Tuning a minibinder against a Gilvimarinus DUF1525 protein

A methionine on a helix, with aromatic side chains nearby and a lysine- and arginine-rich loop just beyond, marks this site on the DUF1525 domain-containing protein from Gilvimarinus. All structures and changes in binding described here came from computation, not experiment.

Target sequence: MAVLTLTSCSAIAQKNVSVEVFYRSTMHSEPQSRVPGADITLWNLDKPKLIKRQKPSITGTERVVREKVSDWLASAEGKAHLAAARESYRGFGQAMRYRIKKVPAIVLDGRQVVYGTTNVRKALLIYRGKQ

Starting binder: MSLDKLKKELKALVKKVKKRIEEYFKDDDDDDVDYLDEILDSVKDIDEEPKKPKSPAAIELLIRLIIQFDETLAKIPKGTKLPVIEV

Computed backbone of the complex, before any changes:
């Protein structure tokens, strides 16, 4: 008899909104990654450039350079660099998937794009106001 | 493999990546992709650096990285246009 009232109250609990923020660290401050009511993913579209700059400087004759590159690629550091480069491309992939054409941009629940801001709280207010 | 052959392979690969991105957006009207040039520059900037890796081994490494990038792009399904708000 008392069970029905508890079930009604819990059905009002809000679900977190999936929020994907597209930005470029050369142009924008890093967006907030923690906002109540949001599951946030940050996509820095400058990340591939930053990863490329982390390559070691390798100089010498062709024979020396070839040997050093081979050694680096076989090393734990070289393998981690290639994995980081691959991971850094995912932001471009997500931007293309949502047909994002400019940054900054915020995608909410994969259903709504808000251009011109990295402010997740503002984007949430807009998104929920349109619901 | 000769330096000239590797340079040709690198240029062809960059052109392939550019074509894939352009074809992805070719149905879109009027809107430029403002980060497209930055994507292409991040892929091809070593090709245009006069003092940076001119050795075959360094070009082979760059080719490997660009292949990884192109493989990532090739897997992306073309999405539906979403409603937009500009602030």
């Amino acid at each position: 008899m008392a069970v029905l009232t508890l079930t009604s109250c819990s059905a009002i609990a809000q679900k977190n909104v999936s929020v994907e923020v597209f930005y470029r660290s050369t142009m924008h401050s890093e967006p907030q990654s923690r906002v109540p009511g949001a599951d946030i993913t940050l996509w820095n579209l400058d990340k591939p450039k930053l990863i490329k700059r982390q390559k070691p400087s390798i100089t010498g004759t062709e024979r020396v350079v070839r040997e050093k590159v081979s050694d680096w690629l076989a090393s734990a550091e070289g393998k981690a660099h290639l994995a980081a480069a691959r991971e850094s491309y995912r932001g471009f992939g997500q931007a293309m998937r949502y047909r994002i054409k400019k940054v900054p941009a915020i995608v909410l629940d994969g259903r709504q794009v808000v251009y011109g801001t990295t402010n997740v709280r503002k984007a949430l207010l807009i998104y929920r106001g349109k619901q | 493999m000769s330096l000239d052959k590797l340079k040709k392979e690198l240029k062809a690969l960059v052109k392939k990546v550019k074509k894939r991105i352009e074809e992805y957006f070719k149905d879109d009207d009027d809107d430029d992709v403002d980060y497209l040039d930055e994507i292409l520059d991040s892929v091809k900037d070593i090709d245009e650096e006069p003092k940076k890796p001119k050795s075959p081994a360094a070009i082979e490494l760059l080719i490997r990285l660009i292949i990884q990038f192109d493989e990532t792009l090739a897997k992306i399904p073309k999405g539906t246009k979403l409603p937009v708000i500009e602030v």

That methionine, target M96, was initially covered by binder Y24, F25 and L73. The binder's acidic loop lay against target K101 and K102, its third helix ran from target E62 to F92, and its tail paired as a strand with target V113 and Y115. Each mutant was built on and compared with the template, meaning the best design up to that point. Mutations always refer to the binder.

I76->V was predicted to bind more tightly. The isoleucine, in the loop after the third helix, had rested on target G93 and R97. Valine kept both and also touched M96, so the shorter branched side chain may have let the loop settle closer to the target helix. This became the template.

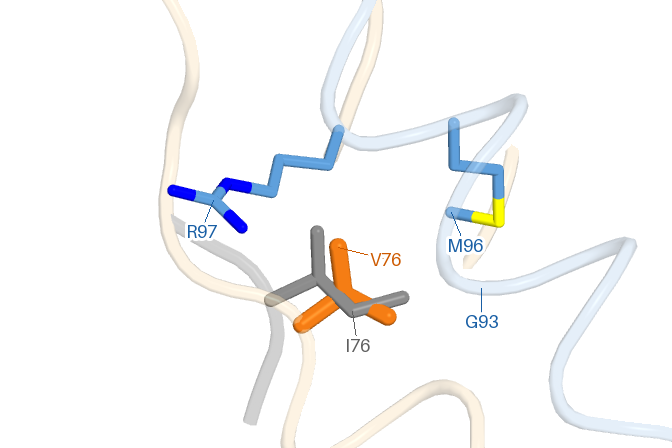
I76->V beside target G93, M96 and R97, with the old side chain gray, the new one orange and target residues blue. These views use one predicted model apiece and draw its polar contacts as dashes; a bond that most other predictions lack is treated as absent in the text.

With Q68->I, predicted affinity increased. On the third helix, glutamine had touched target L82 and hydrogen-bonded to R86. Isoleucine gave up the bond but packed against L82, R86 and Y89. A leucine, an aromatic ring and an arginine's aliphatic stem make a fairly greasy surface, which probably suits a nonpolar partner. The mutation was carried forward.

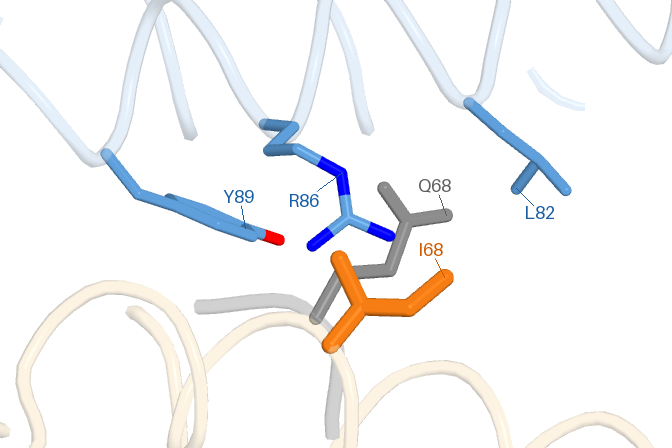
Q68->I with target L82, R86 and Y89.

E38->W left predicted affinity about where it was. The loop glutamate had formed salt bridges with target R24 and K49, while sitting close to the like-charged D46. Tryptophan lay against target L45 and A95 instead. Nonpolar packing and relief from repulsion may have just offset the lost bridges, and the template stayed as it was.

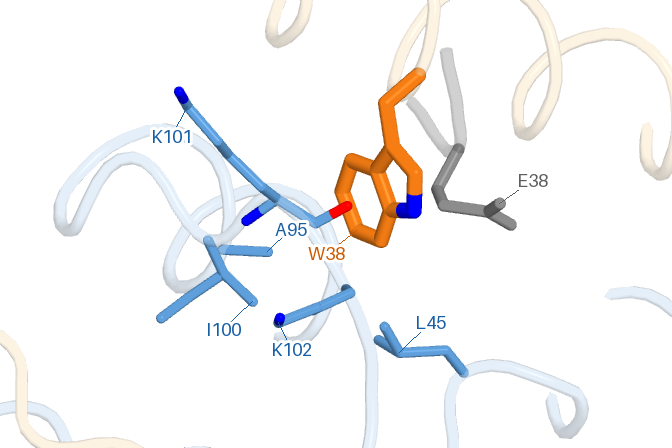
E38->W near target L45, A95 and K101, with the old binder superposed on the new pose.

S55->M was expected to be a much weaker binder. Just ahead of the third helix, serine had hydrogen-bonded to target E62 and nestled against V65, whereas methionine found no lasting partner. A small hydroxyl group seems to fit here, and serines in such positions often also cap the following helix.

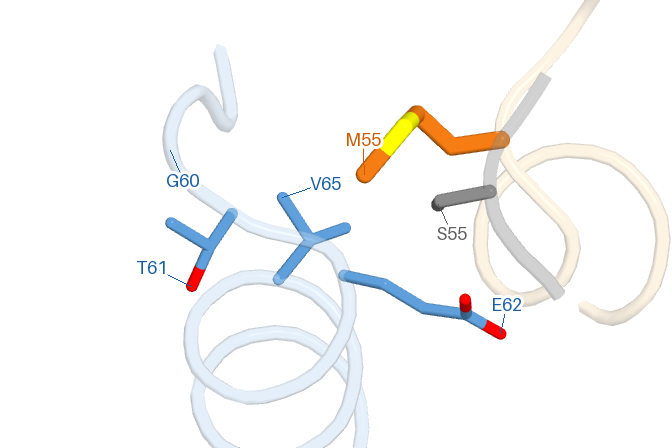
S55->M near target E62 and V65, with the old binder overlaid on the new pose.

D31->E + S55->L + P56->N came out far behind in the prediction. Neither acid at loop position 31 held on to the target. Leucine touched target V65 but could not hydrogen-bond to E62, asparagine lost the proline's packing on E62, and binder E60 lost its salt bridge to target R66. The blame cannot be divided, though losing S55 again fitted the previous result.

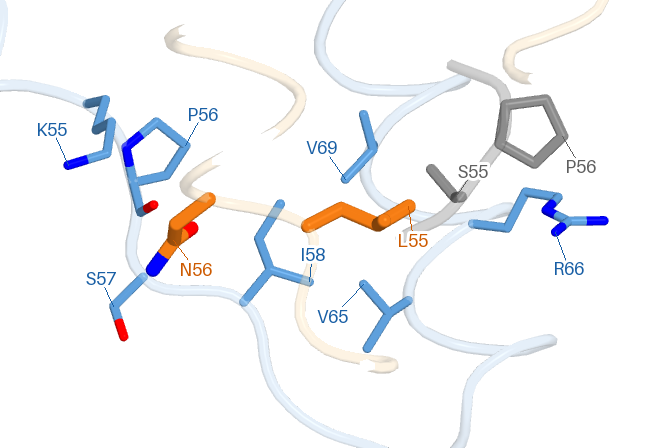
S55->L and P56->N near target I58, V65 and R66, with the old binder superposed on the new pose.

For F25->S, the predicted effect was negative. The phenylalanine on the first helix had packed against target M96, and serine made no stable contact. Neighboring binder Y24 also lost its hydrogen bond to the M96 backbone. Aromatic rings pair well with methionine, so uncovering it was the likely cost.

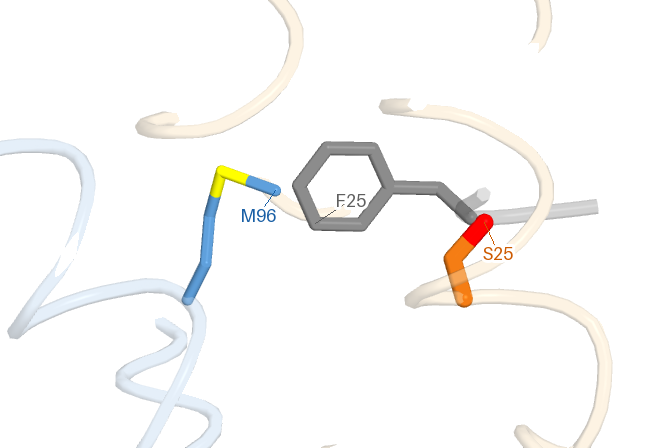
F25->S next to target M96.

D29->S was predicted to bind more weakly. Neither residue at this loop position kept hold of the target, so direct contacts do not explain the result. Removing negative charge near a basic target loop, or changing the binder loop's shape, might have mattered.

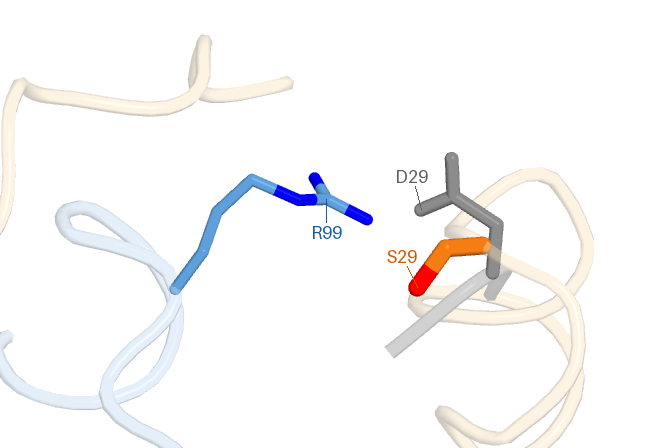
D29->S with target R99.

Y35->W + E38->P + G79->M made no real difference in the prediction. Tryptophan kept the tyrosine's hydrogen bond to the target I100 backbone, lost the one to A95, and reached F92 and K101. Proline touched target R24 but gave up the salt bridges. Methionine leaned on target R97, replacing glycine's backbone bonds to R97 and R99. Gains and losses may have cancelled, and none of these mutations was kept.

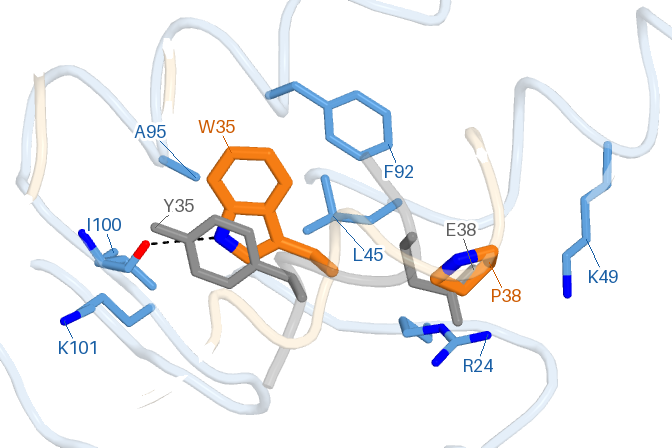
Y35->W and E38->P among target R24, L45, F92, A95 and I100.

P77->E also came out level with the template in the prediction. The loop proline had only grazed target R97, and glutamate formed no lasting salt bridge there. The binder shifted, bringing its first helix onto target Y89 while its D34 left K101 and K102, with no net benefit.

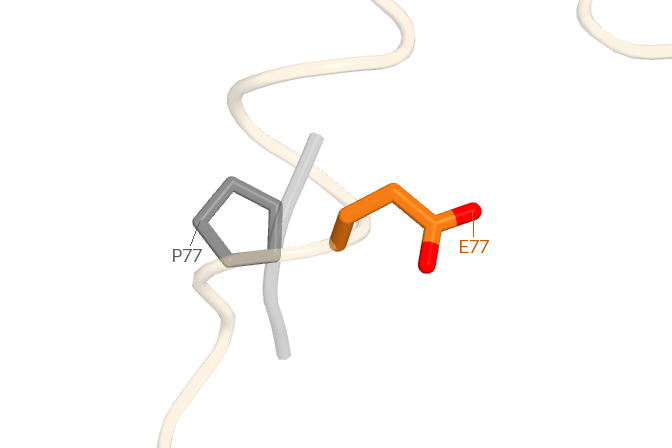
P77->E, with no target residue near enough to be drawn.

Predicted affinity decreased with D34->E. Both acids in this loop touched target K102 and made a backbone hydrogen bond with K101, but only aspartate also bonded to the V103 backbone. Since the charge was unchanged, the extra methylene probably spoiled that short-range fit.

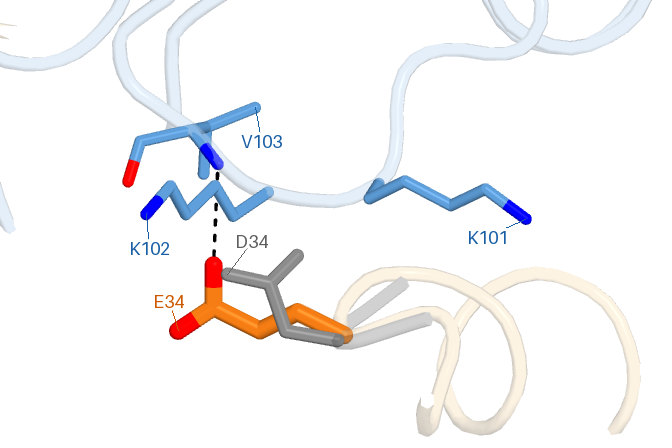
D34->E with target K101, K102 and V103.

D31->A + E38->P + L61->Y came out ahead in the prediction. Alanine touched target K101, where aspartate had been unengaged. Proline traded the glutamate's salt bridges for packing on target P48, Y89 and F92 and a backbone hydrogen bond to K52. On the third helix, leucine had contacted target V69 and L73, while tyrosine lay against K55, W72 and H81 and hydrogen-bonded to H81. That pocket looks well suited to a ring with a polar tip, but no mutation was tested alone. All three entered the template.

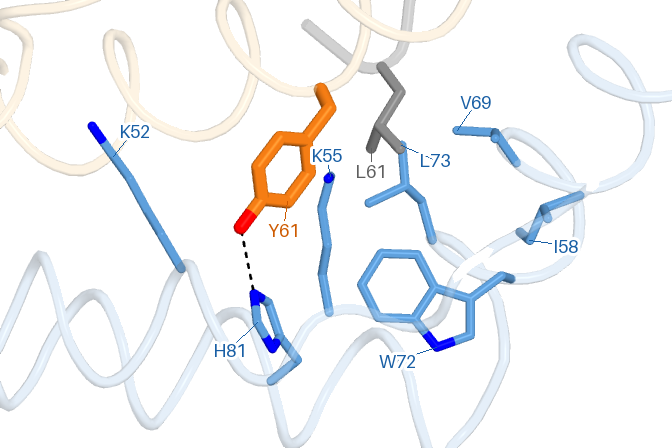
L61->Y among target K55, V69, W72, L73 and H81.

The predicted effect of L65->E was negative. Leucine on the third helix had packed against target K52. Glutamate gained a salt bridge to it and a hydrogen bond to Y89, while binder P56 and A57 lost contacts with target R66 and V65. The new bonds may not have repaid the cost of taking a polar group out of water.

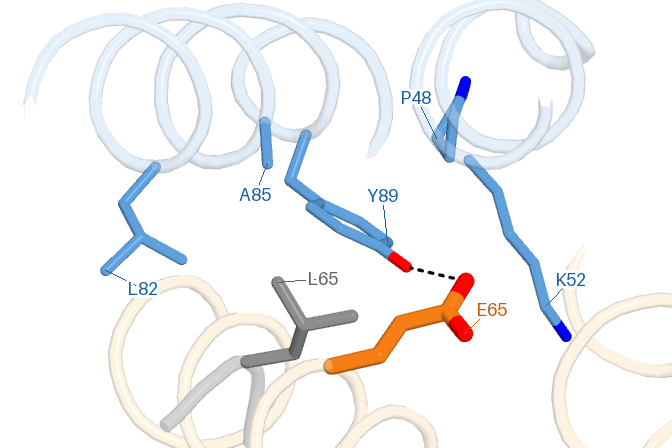
L65->E with target P48, K52 and Y89.

Y24->V was expected to bind about as well as the template. Tyrosine on the first helix had packed on target M96 and R99 and hydrogen-bonded to both. Valine kept only the M96 packing, while binder F25 and Y35 picked up target I100. The tyrosine's bonds thus seemed dispensable, but the template was not replaced.

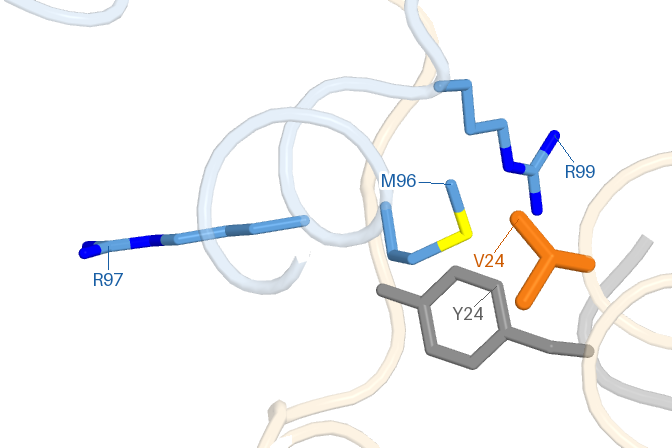
Y24->V beside target M96, R97 and R99.

Y35->W + I39->L + K78->L was expected to be a weaker binder. Tryptophan again lost the hydrogen bond to the target A95 backbone, and it exchanged M96 for F92, K101 and V103. Loop positions 39 and 78 had no firm target contact before or after. Because W35 had also appeared in a neutral mutant, the cause remained unclear.

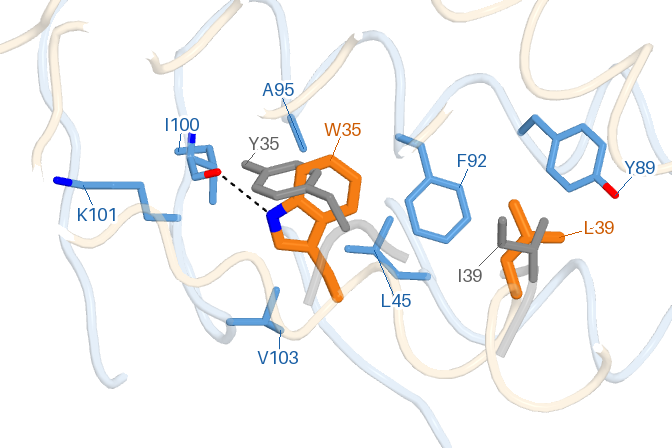
Y35->W and I39->L near target F92, A95, K101 and V103, with the old binder overlaid on the new pose.

With L6->I + Y24->M + I68->F, predicted affinity decreased sharply. On the first helix, position 6 lost a marginal touch on target R66, and methionine kept the packing on M96 and R99 without the tyrosine's hydrogen bonds. Phenylalanine retained target R86 and Y89 but lost L82. Since valine had been tolerated at 24, a poor fit of the bulky ring at 68 is plausible, though unproven.

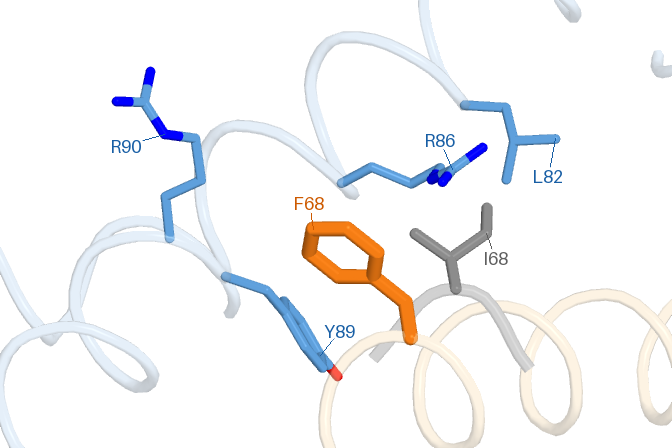
I68->F with target L82, R86, Y89 and R90.

I21->L + A57->H + E86->L came out behind in the prediction. Leucine at 21 made fuller contact with target M96, and histidine touched the same target V65, R66 and V69 as alanine had. In the tail strand, leucine at 86 lost the salt bridge to target K102 and the packing on Y115. That loss, or crowding by histidine, could account for the result.

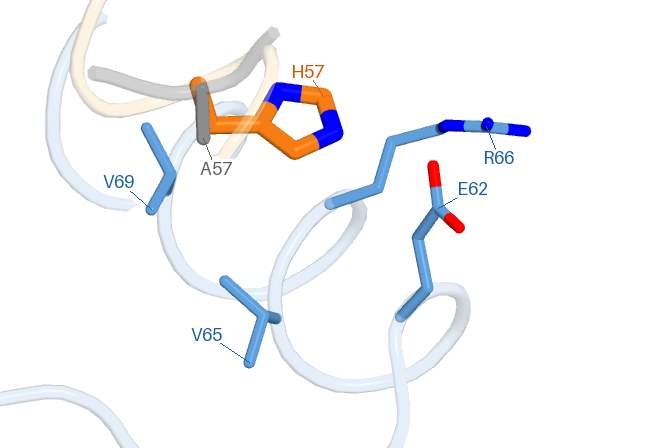
A57->H against target E62, V65, R66 and V69.

Y61->F + L65->Q + E71->S, all on the third helix, was predicted to bind more weakly. Phenylalanine stayed on target K55 and W72 and added nearby packing, but lost H81 and its hydrogen bond. Glutamine touched target K52 as leucine had, and serine dropped the salt bridge to target R86. Any of these could have contributed, including a polar residue at 65 once more.

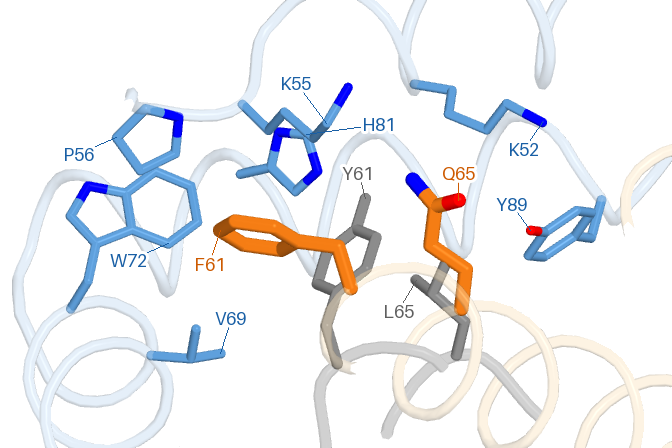
Y61->F and L65->Q with target K52, K55, W72 and H81.

L82->E lowered predicted affinity. Just before the tail strand, the leucine had tucked against target Y98, G110, R111 and V113. Glutamate held none of these, despite the arginine, and binder P83 lost its hydrogen bond to target Q112. The leucine probably served as a hydrophobic anchor for the strand.

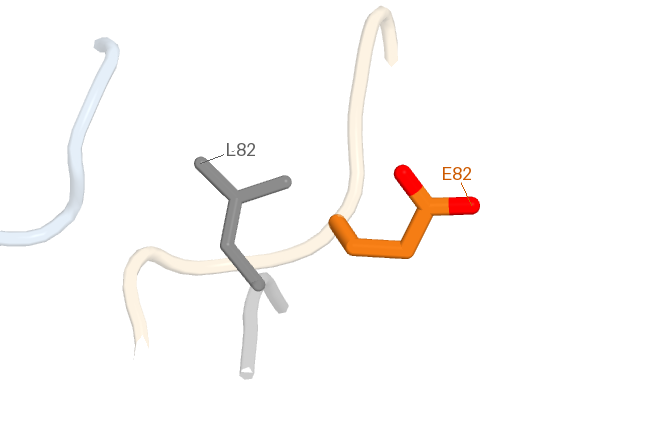
L82->E with the old binder superposed on the new pose and no target residue near enough to be drawn.

For T72->I + G79->K + V87->L, the predicted effect was negative. Isoleucine on the third helix extended threonine's contact with target Y89 to R86 and R90. The terminal leucine kept its backbone pairing with target Y115 and reached K122 and I126, although binder I85 lost I126. Lysine lost glycine's backbone bond to target R99 and put a positive charge beside R97. That repulsion is a reasonable suspect, but it was not isolated.

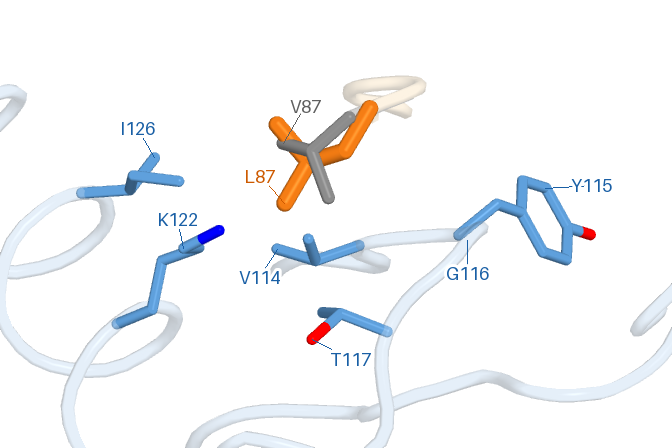
V87->L with target V114, Y115, T117, K122 and I126.

The best design overall carried D31->A + E38->P + L61->Y + Q68->I + I76->V. It was predicted to bind much more tightly than the starting binder, with a confidently modelled interface.

Final binder: MSLDKLKKELKALVKKVKKRIEEYFKDDDDADVDYLDPILDSVKDIDEEPKKPKSPAAIEYLIRLIIIFDETLAKVPKGTKLPVIEV

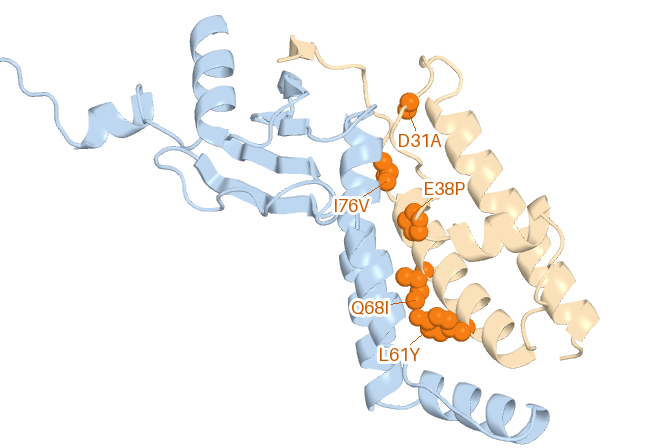
The final complex, with the target pale blue, the binder pale orange and side chains that differ from the start as orange spheres.

For this target, the predictions favor well-fitted nonpolar side chains at the main anchors: binder F25 and V76 around target M96, I68 on the target L82, R86 and Y89 patch, and L82 in the target Y98 and V113 pocket, leading into the paired tail strand. They favor a small hydrogen-bonding serine at 55 and leucine at 65. Binder Y61 against target W72 and H81 is also favored, with A31 and P38, though only as a group. Acids suit the basic rim, with aspartate preferred at binder 29 and 34, and there is less direct support for binder E71 and E86 facing target R86 and K102. Positions 24, 38 and 77 appear more forgiving.

The predictions argue against large hydrophobic residues at 55, a small polar residue at 25, and charge at 65 or 82, even where a salt bridge looks available. More tentatively, they disfavor a bulky ring at 68 and a positive charge beside target R97.